The target is nitrogen fixation protein NifU from Mycoplasmatota.

Target sequence: MHFNPNQAREIIMKHYMQPNNRENLDPNQETKTYFSNTCSDKLDLQLYWDGEILKDAKFQGNGCAIFVASTDIFLSLIQNKTKTEITELAKLFNKFVNQEELSQTKINQLENLWVFYNVKTHLNRVACATLTSNTFINEK

Starting antibody Fv, numbered sequentially along each chain: VH: EVQLQQSGAELVKPGASVKLSCTASGFTYPIRFFHWVKQRPEQGLEWIGRINTGSGETKYDPKFQGKATITADTSSNSAYLQLSSLTSEDTAVYYCSRLPTRYSEDYWGQGTLVTVSA VL: DIQMTQSPSSLSASLGGKVTITCKASQDVNKFLAWYQHKPGKGPRLLIHYASSLAPGIPSRFSGSGSGRDYSFSISNLEPEDIATYYCLQYYLPATFGGGTKLEIK

Co-folded model of the target and the binder:
């Protein structure tokens, strides 16, 4: 994979400064709260399902730019996908950030999540990058 | 086809208590928040309180603390409103409701008339 | 607790006209504000939710706007069925109705 660090930084900063999915939480919608075990990130997540299809997702929380950007990008990616598809994307993203070898076809499925390619080797930020996607693994 | 079905009208004496029920049917998921609303002809609509059926946490308008107790039964997707120490001021129609979320419309029960008469 | 000040308390208007009702919250309610129509013998009917989103089946002559503490609701092209009392409801923390506005058509 050819990784462009300047383009990645630009996309991360866009989603950190102006996230599309960060909103005041709906008081009549269920909120699930998650904490990182290895950094101080806190995620408050609201999911809007139509059967097995995710129609929308909103979040709040506290954390670094990697946490906010990865959450916003992941939630945008999984819109209108089934629970199974979302779990598969979350597992694929784990492989990607741990720099396992993936086909270009698999990398393309991650869309803008490619910007987190170097989070393991730079600043040890895997936990920040995967907090939100990991909430969809082992979820019923 | 989804609806909130409330228990029938009540005629009760001052000083007594009454327990009203609200059952959600046709939903593919449990209702997380049931709200109760009081309606008197000349007084308008007053929010009484709500219950989070997942945690059991309740919240009440201060005017109804000590008057109202809200409980729920998640196995039957139902909520209950108990009114204690009834007075003539408690004569009203009581609604249960699921208030709107960002993407869902609301739902209201048909209302339950409580009449407090000596 | 959040207080809601609804104005006016009553209103008289002509068929085909336009009316506007306002609600002011004592603190920011973050657009978690709804508008209801209430007629005698019927339950409340949702018209607008999340400040400006039209409820399903509600004609577009009903509209809402606002943010923060200040919200407005309008009915254009008034029809006889619009005779009702109208309420705002903040449902941000935890919930409070406005005092209501009685609308009459002369």
């Amino acid at each position: 994979m050819h990784f462009n660090p300047n383009q990645a930084r630009e996309i991360i900063m866009k989603h950190y400064m102006q996230p599309n999915n960060r909103e005041n939480l709906d008081p009549n919608q269920e909120t699930k709260t998650y904490f990182s075990n290895t950094c101080s990130d806190k995620l408050d997540l609201q999911l809007y399902w139509d059967g097995e299809i995710l129609k929308d997702a909103k979040f709040q929380g506290n954390g670094c730019a990697i946490f906010v950007a990865s959450t916003d990008i992941f939630l945008s990616l999984i819109q209108n996908k089934t629970k199974t598809e979302i779990t598969e994307l979350a597992k694929l993203f784990n492989k990607f950030v741990n720099q396992e070898e993936l086909s270009q076809t698999k990398i393309n499925q991650l869309e803008n999540l490619w910007v987190f390619y170097n989070v393991k080797t730079h600043l040890n930020r895997v936990a920040c990058a995967t907090l939100t996607s990991n909430t969809f693994i082992n979820e019923k | 086809e989804v609806q909130l079905q409330q228990s029938g009208a009540e005629l009760v004496k001052p000083g007594a208590s009454v327990k009203l029920s609200c059952t959600a049917s046709g939903f593919t998921y449990p209702i997380r928040f049931f709200h109760w609303v009081k309606q008197r002809p000349e007084q308008g609509l007053e929010w009484i309180g709500r219950i989070n059926t997942g945690s059991g946490e309740t919240k009440y308008d201060p005017k109804f603390q000590g008057k109202a107790t809200i409980t729920a039964d998640t196995s039957s997707n139902s909520a209950y409103l108990q009114l204690s120490s009834l007075t003539s001021e408690d004569t009203a129609v009581y609604y249960c409701s699921r208030l709107p979320t960002r993407y869902s419309e609301d739902y209201w029960g048909q209302g339950t008339l409580v009449t407090v008469s000596a | 607790d959040i207080q809601m000040t609804q104005s006016p308390s009553s209103l008289s208007a002509s068929l085909g006209g336009k009316v506007t009702i306002t609600c002011k919250a004592s603190q920011d309610v973050n657009k978690f504000l709804a508008w209801y129509q209430h007629k005698p013998g019927k339950g409340p009917r949702l018209l607008i939710h999340y400040a400006s989103s039209l409820a399903p089946g509600i004609p577009s002559r009903f509209s809402g706007s606002g943010s923060g503490r200040d919200y407005s609701f309008s009915i254009s092209n008034l029809e006889p069925e619009d005779i009702a009392t109208y309420y705002c409801l903040q449902y941000y923390l935890p919930a409070t109705f406005g005092g209501g506005t009685k609308l009459e058509i002369k």

Every structure here, and every gain, loss or lack of change in binding, is a computational estimate rather than a measurement.

What does heavy-chain His35Gln/Arg50Thr do? In the starting design, our initial reference, His35 hydrogen-bonds to target Asn28 and Arg50 to the backbone of target Pro27. The pair is predicted to impair binding greatly. The variant has no dependable pose, though threonine is probably too short to reach that backbone.

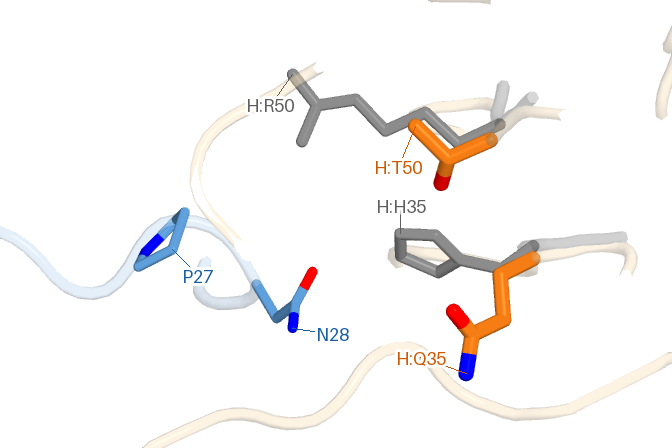
Heavy-chain His35Gln/Arg50Thr overlaid on the reference pose near target Pro27 and Asn28, with old side chains gray, new ones orange and target residues blue. Here and below, any dashes link polar atoms that lie close in one sampled model; the text goes by what most predictions agree on, which may be fewer bonds.

How about heavy-chain Arg32Glu/His35Ser with light-chain Asn30Tyr/Tyr50Gln? The original residues respectively form a salt bridge with target Glu30, bond to Asn28, bond to Asn24 and graze Glu23. This is expected to be a much weaker binder. Its placement is uncertain, but the new glutamate may repel target Glu30.

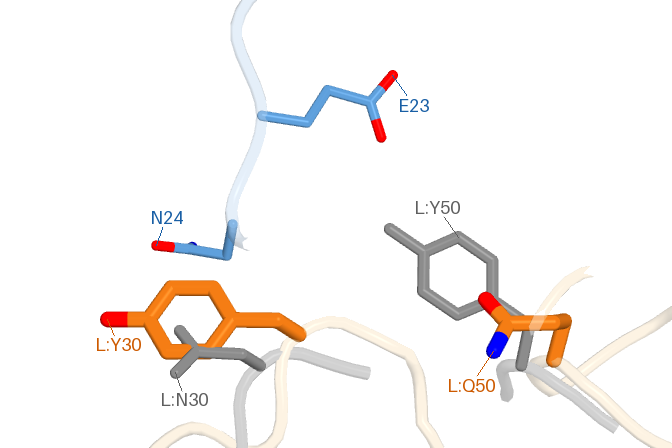
Light-chain Asn30Tyr/Tyr50Gln beside target Glu23 and Asn24.

What follows from heavy-chain Arg32Lys/Tyr103Ser? Arg32 pairs with target Glu30, while Tyr103 lies against target Tyr48 and Asp56, hydrogen-bonding to the latter. The trial is predicted to impair binding. New contacts are unresolved, but serine probably cannot cover the surface that the ring does.

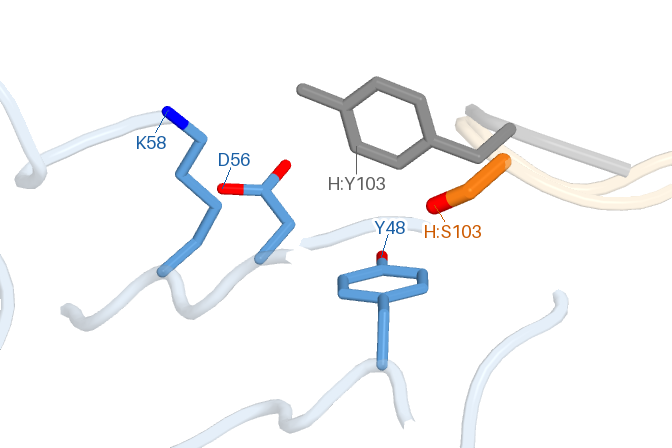
Heavy-chain Tyr103Ser with target Tyr48, Asp56 and Lys58.

How does heavy-chain Asn52Asp/Arg102Lys/Tyr103Phe with light-chain Lys31Asn fare? Only Arg102 and Tyr103 have steady contacts: the arginine pairs with target Glu23, bonds to Asn24 and Asp26, and shares Tyr48 with the tyrosine. The variant is expected to be a weaker binder. It cannot be placed reliably, though phenylalanine's missing hydroxyl could cost the bond to target Asp56.

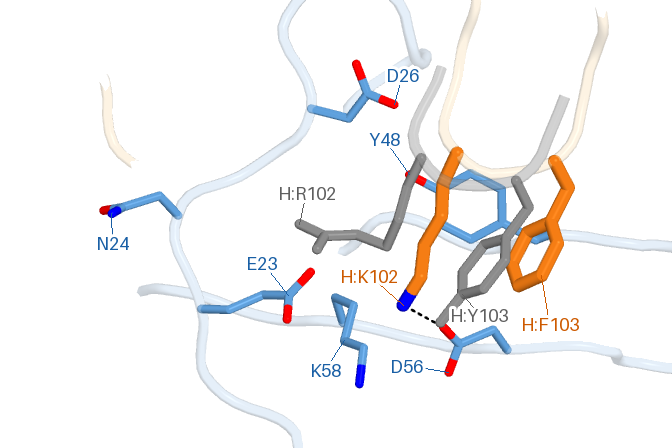
Heavy-chain Arg102Lys/Tyr103Phe near target Glu23, Asp26, Tyr48 and Asp56.

What about heavy-chain Arg32Lys/Leu99Tyr/Arg102Met/Tyr103Leu? Leu99 brushes target Asn28, and the others engage the target's acidic Glu30, Glu23, Asp26 and Asp56. These substitutions are predicted to impair binding severely. No clear pose emerges, but methionine and leucine seem poor partners for carboxylates.

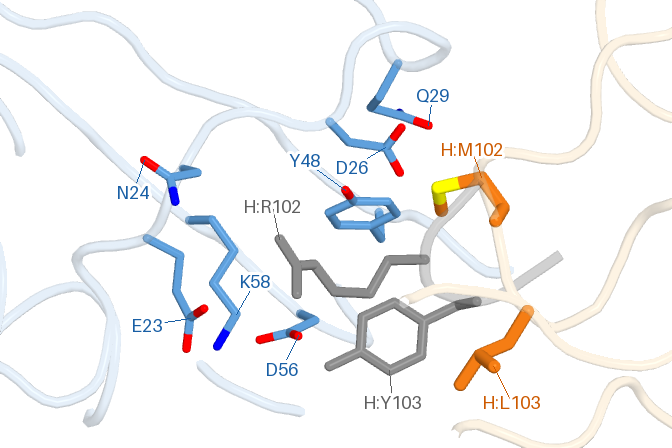
Heavy-chain Arg102Met/Tyr103Leu overlaid on the reference pose near target Glu23, Tyr48 and Asp56.

What happens with heavy-chain Arg50Lys/Pro100His/Tyr103Trp and light-chain Tyr91Glu? Arg50, the Pro100 backbone and Tyr103 bond to target Pro27, Asn28 and Asp56, while Tyr91 skims target Pro27 and Asn28. A much weaker binder is expected. The geometry is uncertain; losing proline may loosen the CDR-H3 loop.

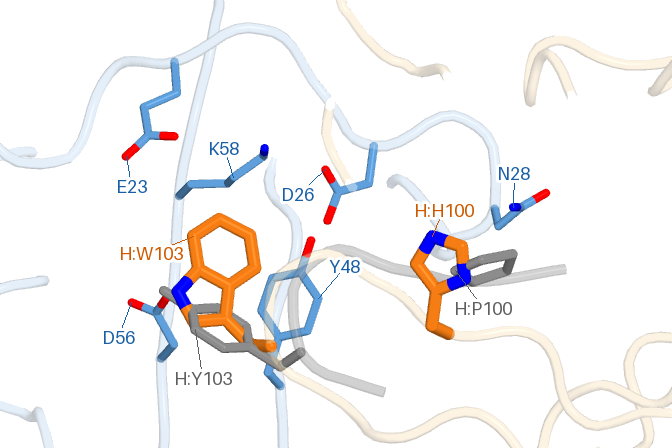
Heavy-chain Pro100His/Tyr103Trp with target Asn28, Tyr48 and Asp56.

And heavy-chain His35Tyr/Pro100His with light-chain Phe32Arg/Tyr92Ser? Both heavy-chain residues bond to target Asn28, Phe32 covers target Leu25 through Pro27, and Tyr92 just reaches that proline. The set is predicted to impair binding sharply. Without a settled pose, lost packing from the phenylalanine ring is only one possible cause.

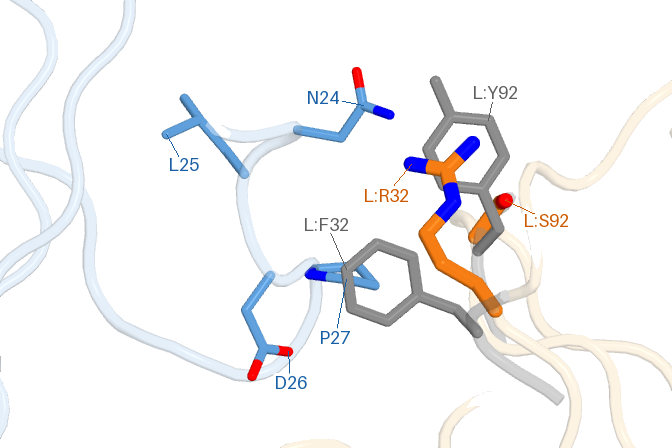
Light-chain Phe32Arg/Tyr92Ser overlaid on the reference pose along target Asn24 to Pro27.

Where does heavy-chain Arg32Lys/Thr101Ser/Tyr103Gly with light-chain Asn30Ser lead? The old residues meet, in order, target Glu30, Asn28, the Tyr48 and Asp56 patch, and Asn24. The result is expected to be a far weaker binder. Its contacts cannot be assigned, but the smaller side chains may leave gaps.

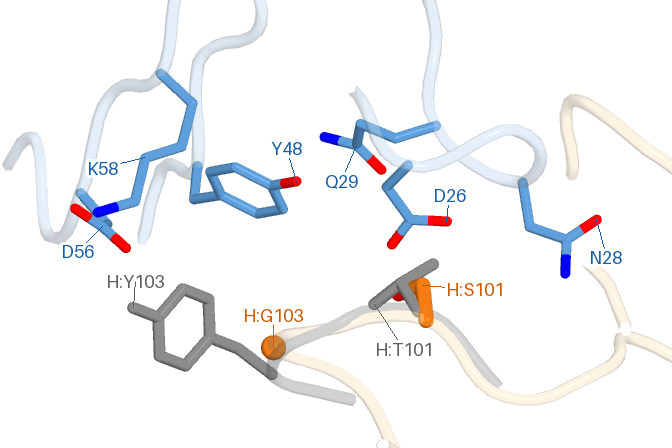
Heavy-chain Thr101Ser/Tyr103Gly near target Asn28, Tyr48 and Asp56.

What about heavy-chain Arg50Lys/Arg102Thr with light-chain Tyr91Trp/Ala95Ser? Arg50 bonds to target Pro27, and Arg102 spans target Glu23, Asn24, Asp26 and Tyr48. Tyr91 only skims the target, and Ala95 has no lasting contact. The combination is predicted to improve binding greatly, and it replaces the starting design as the reference.

Light-chain Trp91 now hydrogen-bonds to target Asp26 and rests against Asn28, while light-chain Ser95 stays out of steady contact. On the heavy chain, Thr102 gives up arginine's other partners but holds target Asp26 through backbone and side chain, Thr101 gains target Gln29, and Lys50 loses its bond. A closer fit around target Asp26 and Asn28 plausibly outweighs the losses, though no single substitution can take the credit.

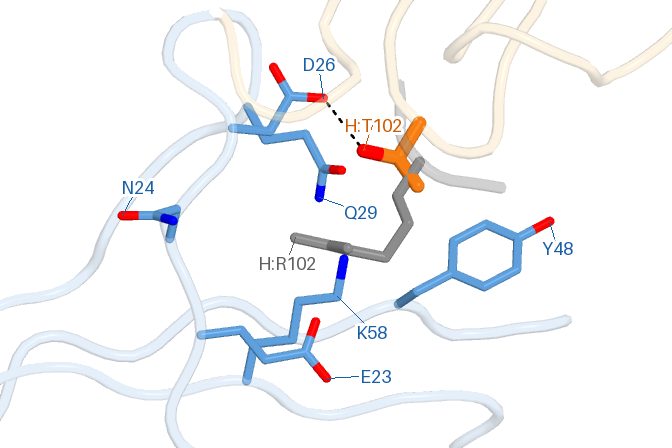
Heavy-chain Arg102Thr with target Glu23, Asn24, Asp26 and Tyr48.

How does this reference respond to heavy-chain Phe33Tyr/Leu99Ser with light-chain Asn30His/Trp91Ser? Phe33 and, faintly, Leu99 touch target Asn28; Asn30 and Trp91 bond to target Asn24 and Asp26. The trial is predicted to impair binding heavily. The pose is unresolved, but serine is unlikely to replace tryptophan's broad ring.

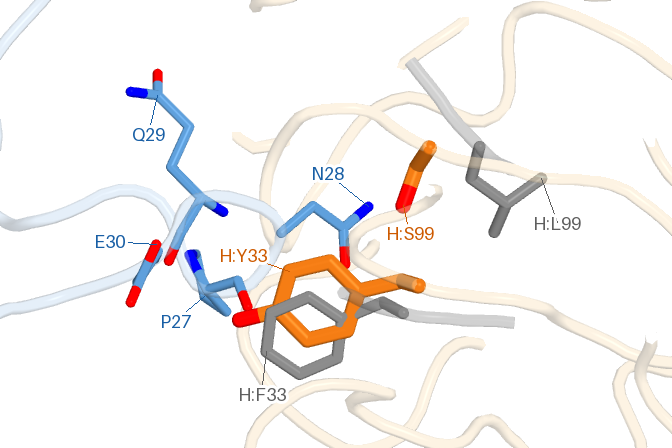
Heavy-chain Phe33Tyr/Leu99Ser overlaid on the reference pose along target Pro27 to Glu30.

What does heavy-chain Phe33Tyr/Tyr103Thr do? These rings sit against target Asn28 and the Tyr48 and Asp56 patch, respectively. The variant is expected to be a much weaker binder. No trustworthy pose explains why, although threonine may fall short of that patch.

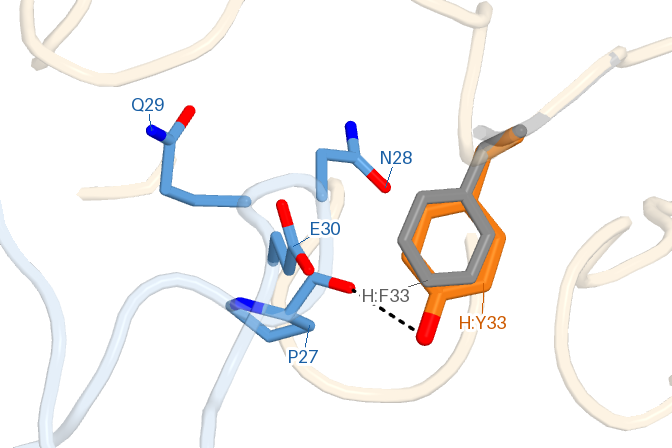
Heavy-chain Phe33Tyr beside target Pro27 to Glu30.

And heavy-chain Phe33Tyr/Tyr103Glu with light-chain Phe32Tyr/Tyr92Leu? Besides the same heavy-chain rings, this changes Phe32, which lines target Asn24 through Pro27, and Tyr92, now resting on that proline. It is predicted to impair binding greatly.

The pose shifts. Light-chain Tyr32 gains bonds to the target backbone at Asn24 and Asp26, but light-chain Asn30 loses target Asn24 and light-chain Leu92 makes only glancing contact. Heavy-chain Tyr33 keeps target Asn28, while heavy-chain Glu103 keeps target Tyr48 but loses Asp56, perhaps through charge repulsion.

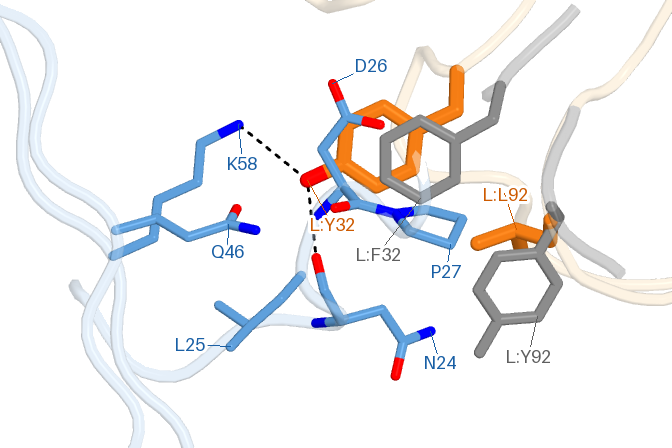
Light-chain Phe32Tyr/Tyr92Leu along target Asn24 to Pro27.

What comes of heavy-chain Leu99Lys/Pro100Ala/Thr101Asn with light-chain Asn30Phe? The heavy-chain stretch borders target Asn28 and Gln29, and Asn30 bonds to target Asn24. A far weaker binder is expected. Placement is unreliable, but CDR-H3 may change shape, and phenylalanine lacks asparagine's hydrogen-bonding group.

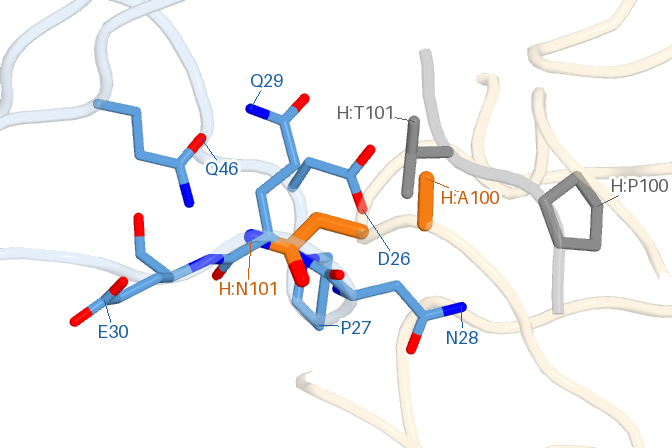
Heavy-chain Pro100Ala/Thr101Asn overlaid on the reference pose near target Asp26 to Glu30.

How about heavy-chain Phe33Gln/Thr101Lys/Tyr103Met with light-chain Phe32Ile? Together, the original residues cover target Asn24 through Gln29, Tyr48 and Asp56. The substitutions are predicted to impair binding severely. The antibody adopts another pose in which none of the new residues keeps steady contact, suggesting that the rings help seat it.

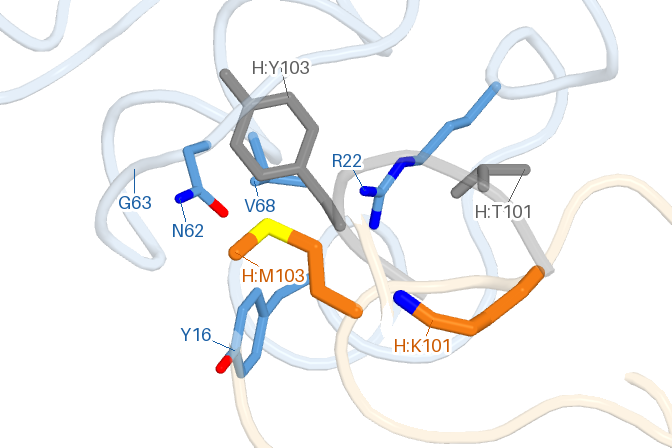
Heavy-chain Thr101Lys/Tyr103Met near target Tyr16, Arg22 and Asn62, with the reference overlaid on the new pose.

What happens with heavy-chain Thr102Gln and light-chain Asn30Ser? Thr102 bonds to target Asp26, and Asn30 to target Asn24. This is expected to be a stronger binder, and it becomes the reference. Light-chain Ser30 preserves the contacts with target Asn24, while heavy-chain Gln102 keeps only its backbone bond to target Asp26. These contacts do not explain the gain.

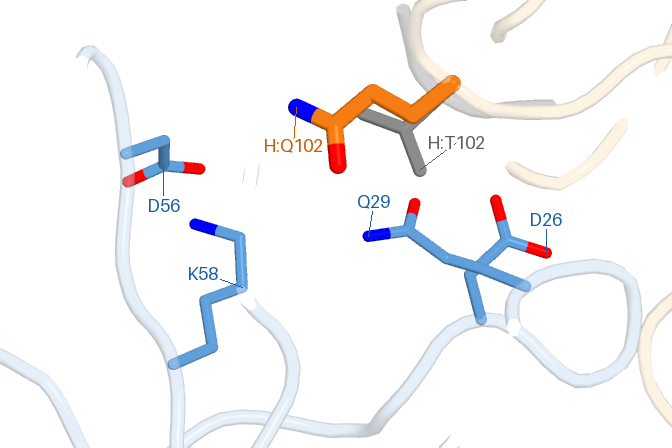
Heavy-chain Thr102Gln with target Asp26, Gln29, Asp56 and Lys58.

Where does heavy-chain Phe33His/Lys50Ile/Thr101Arg with light-chain Phe32His lead? Phe33 and Thr101 lean on target Asn28, Lys50 grazes it, and Phe32 lines target Asn24 through Pro27. The trial is predicted to impair binding. In a different pose, heavy-chain His33 and Arg101 engage target Glu23, and the arginine also bonds to target Asn20 and Asn21. The other new residues make little contact, so these polar links probably fail to repay the lost fit.

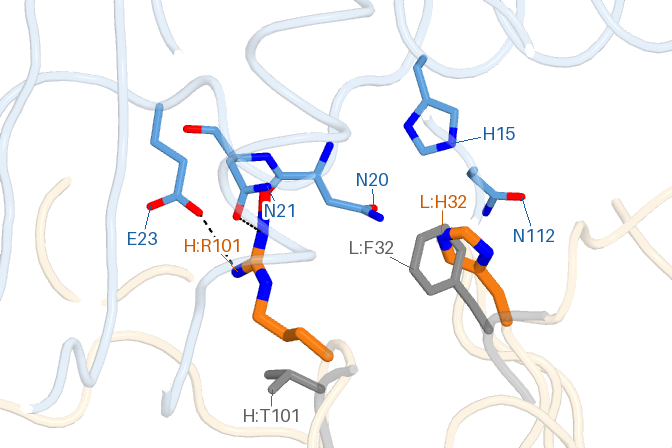
Heavy-chain Thr101Arg and light-chain Phe32His near target His15, Asn20, Asn21 and Glu23, with the reference overlaid on the new pose.

What does heavy-chain Lys50Arg/Tyr103His with light-chain Ser30Asn/Tyr92Gly do? Lys50 skims target Pro27 and Asn28, Tyr103 holds target Tyr48 and Asp56, Ser30 bonds to target Asn24, and Tyr92 lies against target Asn24 and Pro27. The set is predicted to improve binding and is carried forward.

Heavy-chain Arg50 regains the target Pro27 backbone, and heavy-chain His103 and light-chain Asn30 keep their predecessors' contacts. Light-chain Gly92 hardly reaches the target, but neighboring Trp91 now also presses against target Asp26 and Pro27. Heavy-chain Phe33 gains target Gln29, while heavy-chain His35 loses its bond to target Asn28. The restored bond and wider packing may together account for the gain.

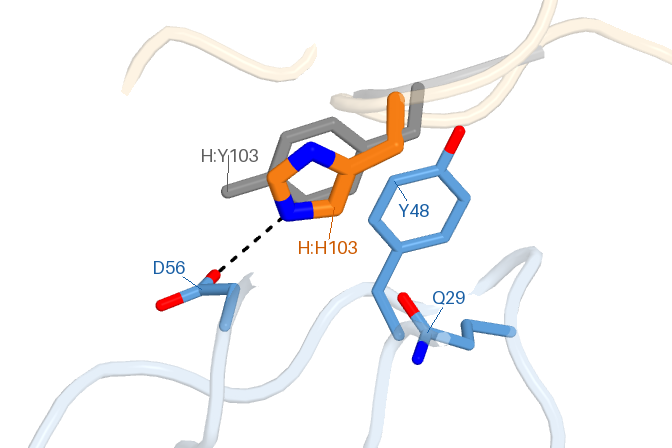
Heavy-chain Tyr103His with target Gln29, Tyr48 and Asp56.

This is the best design overall, expected to be a much stronger binder than the start, with a confidently modelled interface. Its net substitutions are heavy-chain Arg102Gln/Tyr103His and light-chain Tyr91Trp/Tyr92Gly/Ala95Ser.

Final sequence: VH: EVQLQQSGAELVKPGASVKLSCTASGFTYPIRFFHWVKQRPEQGLEWIGRINTGSGETKYDPKFQGKATITADTSSNSAYLQLSSLTSEDTAVYYCSRLPTQHSEDYWGQGTLVTVSA VL: DIQMTQSPSSLSASLGGKVTITCKASQDVNKFLAWYQHKPGKGPRLLIHYASSLAPGIPSRFSGSGSGRDYSFSISNLEPEDIATYYCLQWGLPSTFGGGTKLEIK

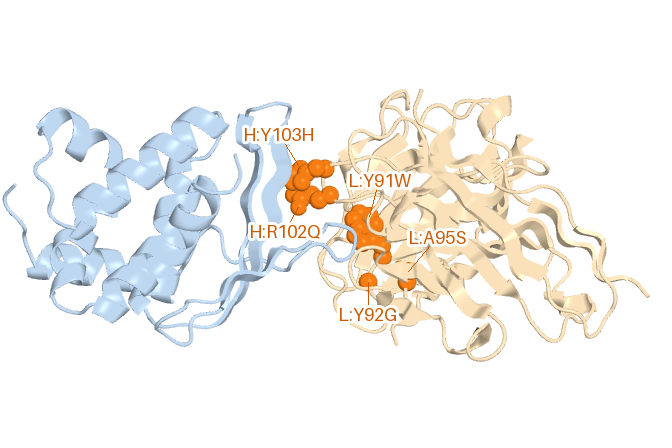
The final complex, with the target pale blue, the binder pale orange and side chains that differ from the start as orange spheres.

What does this target want? The predictions favor a binder that wraps its Asn24 to Glu30 loop and reaches the strand residues Tyr48, Asp56 and Lys58. Since every trial combines substitutions, individual preferences are inferences.

On the light chain, they favor Trp91, offering both a broad ring and a hydrogen-bond donor to target Asp26, and Phe32 along the loop. Position 30 suits a small polar residue, asparagine or serine, facing target Asn24.

On the heavy chain, they favor Arg32 opposite target Glu30, Arg50 reaching the target Pro27 backbone, and Phe33, Pro100 and Thr101 around target Asn28. Position 102 holds target Asp26 through its backbone and needs no positive charge; glutamine there also bonds to target Lys58 in the final model. Position 103 suits tyrosine or histidine, single rings able to meet target Tyr48 while bonding to Asp56.

The predictions disfavor acidic side chains facing target Glu30 or Asp56, small or aliphatic residues at heavy-chain 103, and remodelling the cradle around target Asn28. New hydrogen bonds appear to be a poor trade when they come with a displaced pose.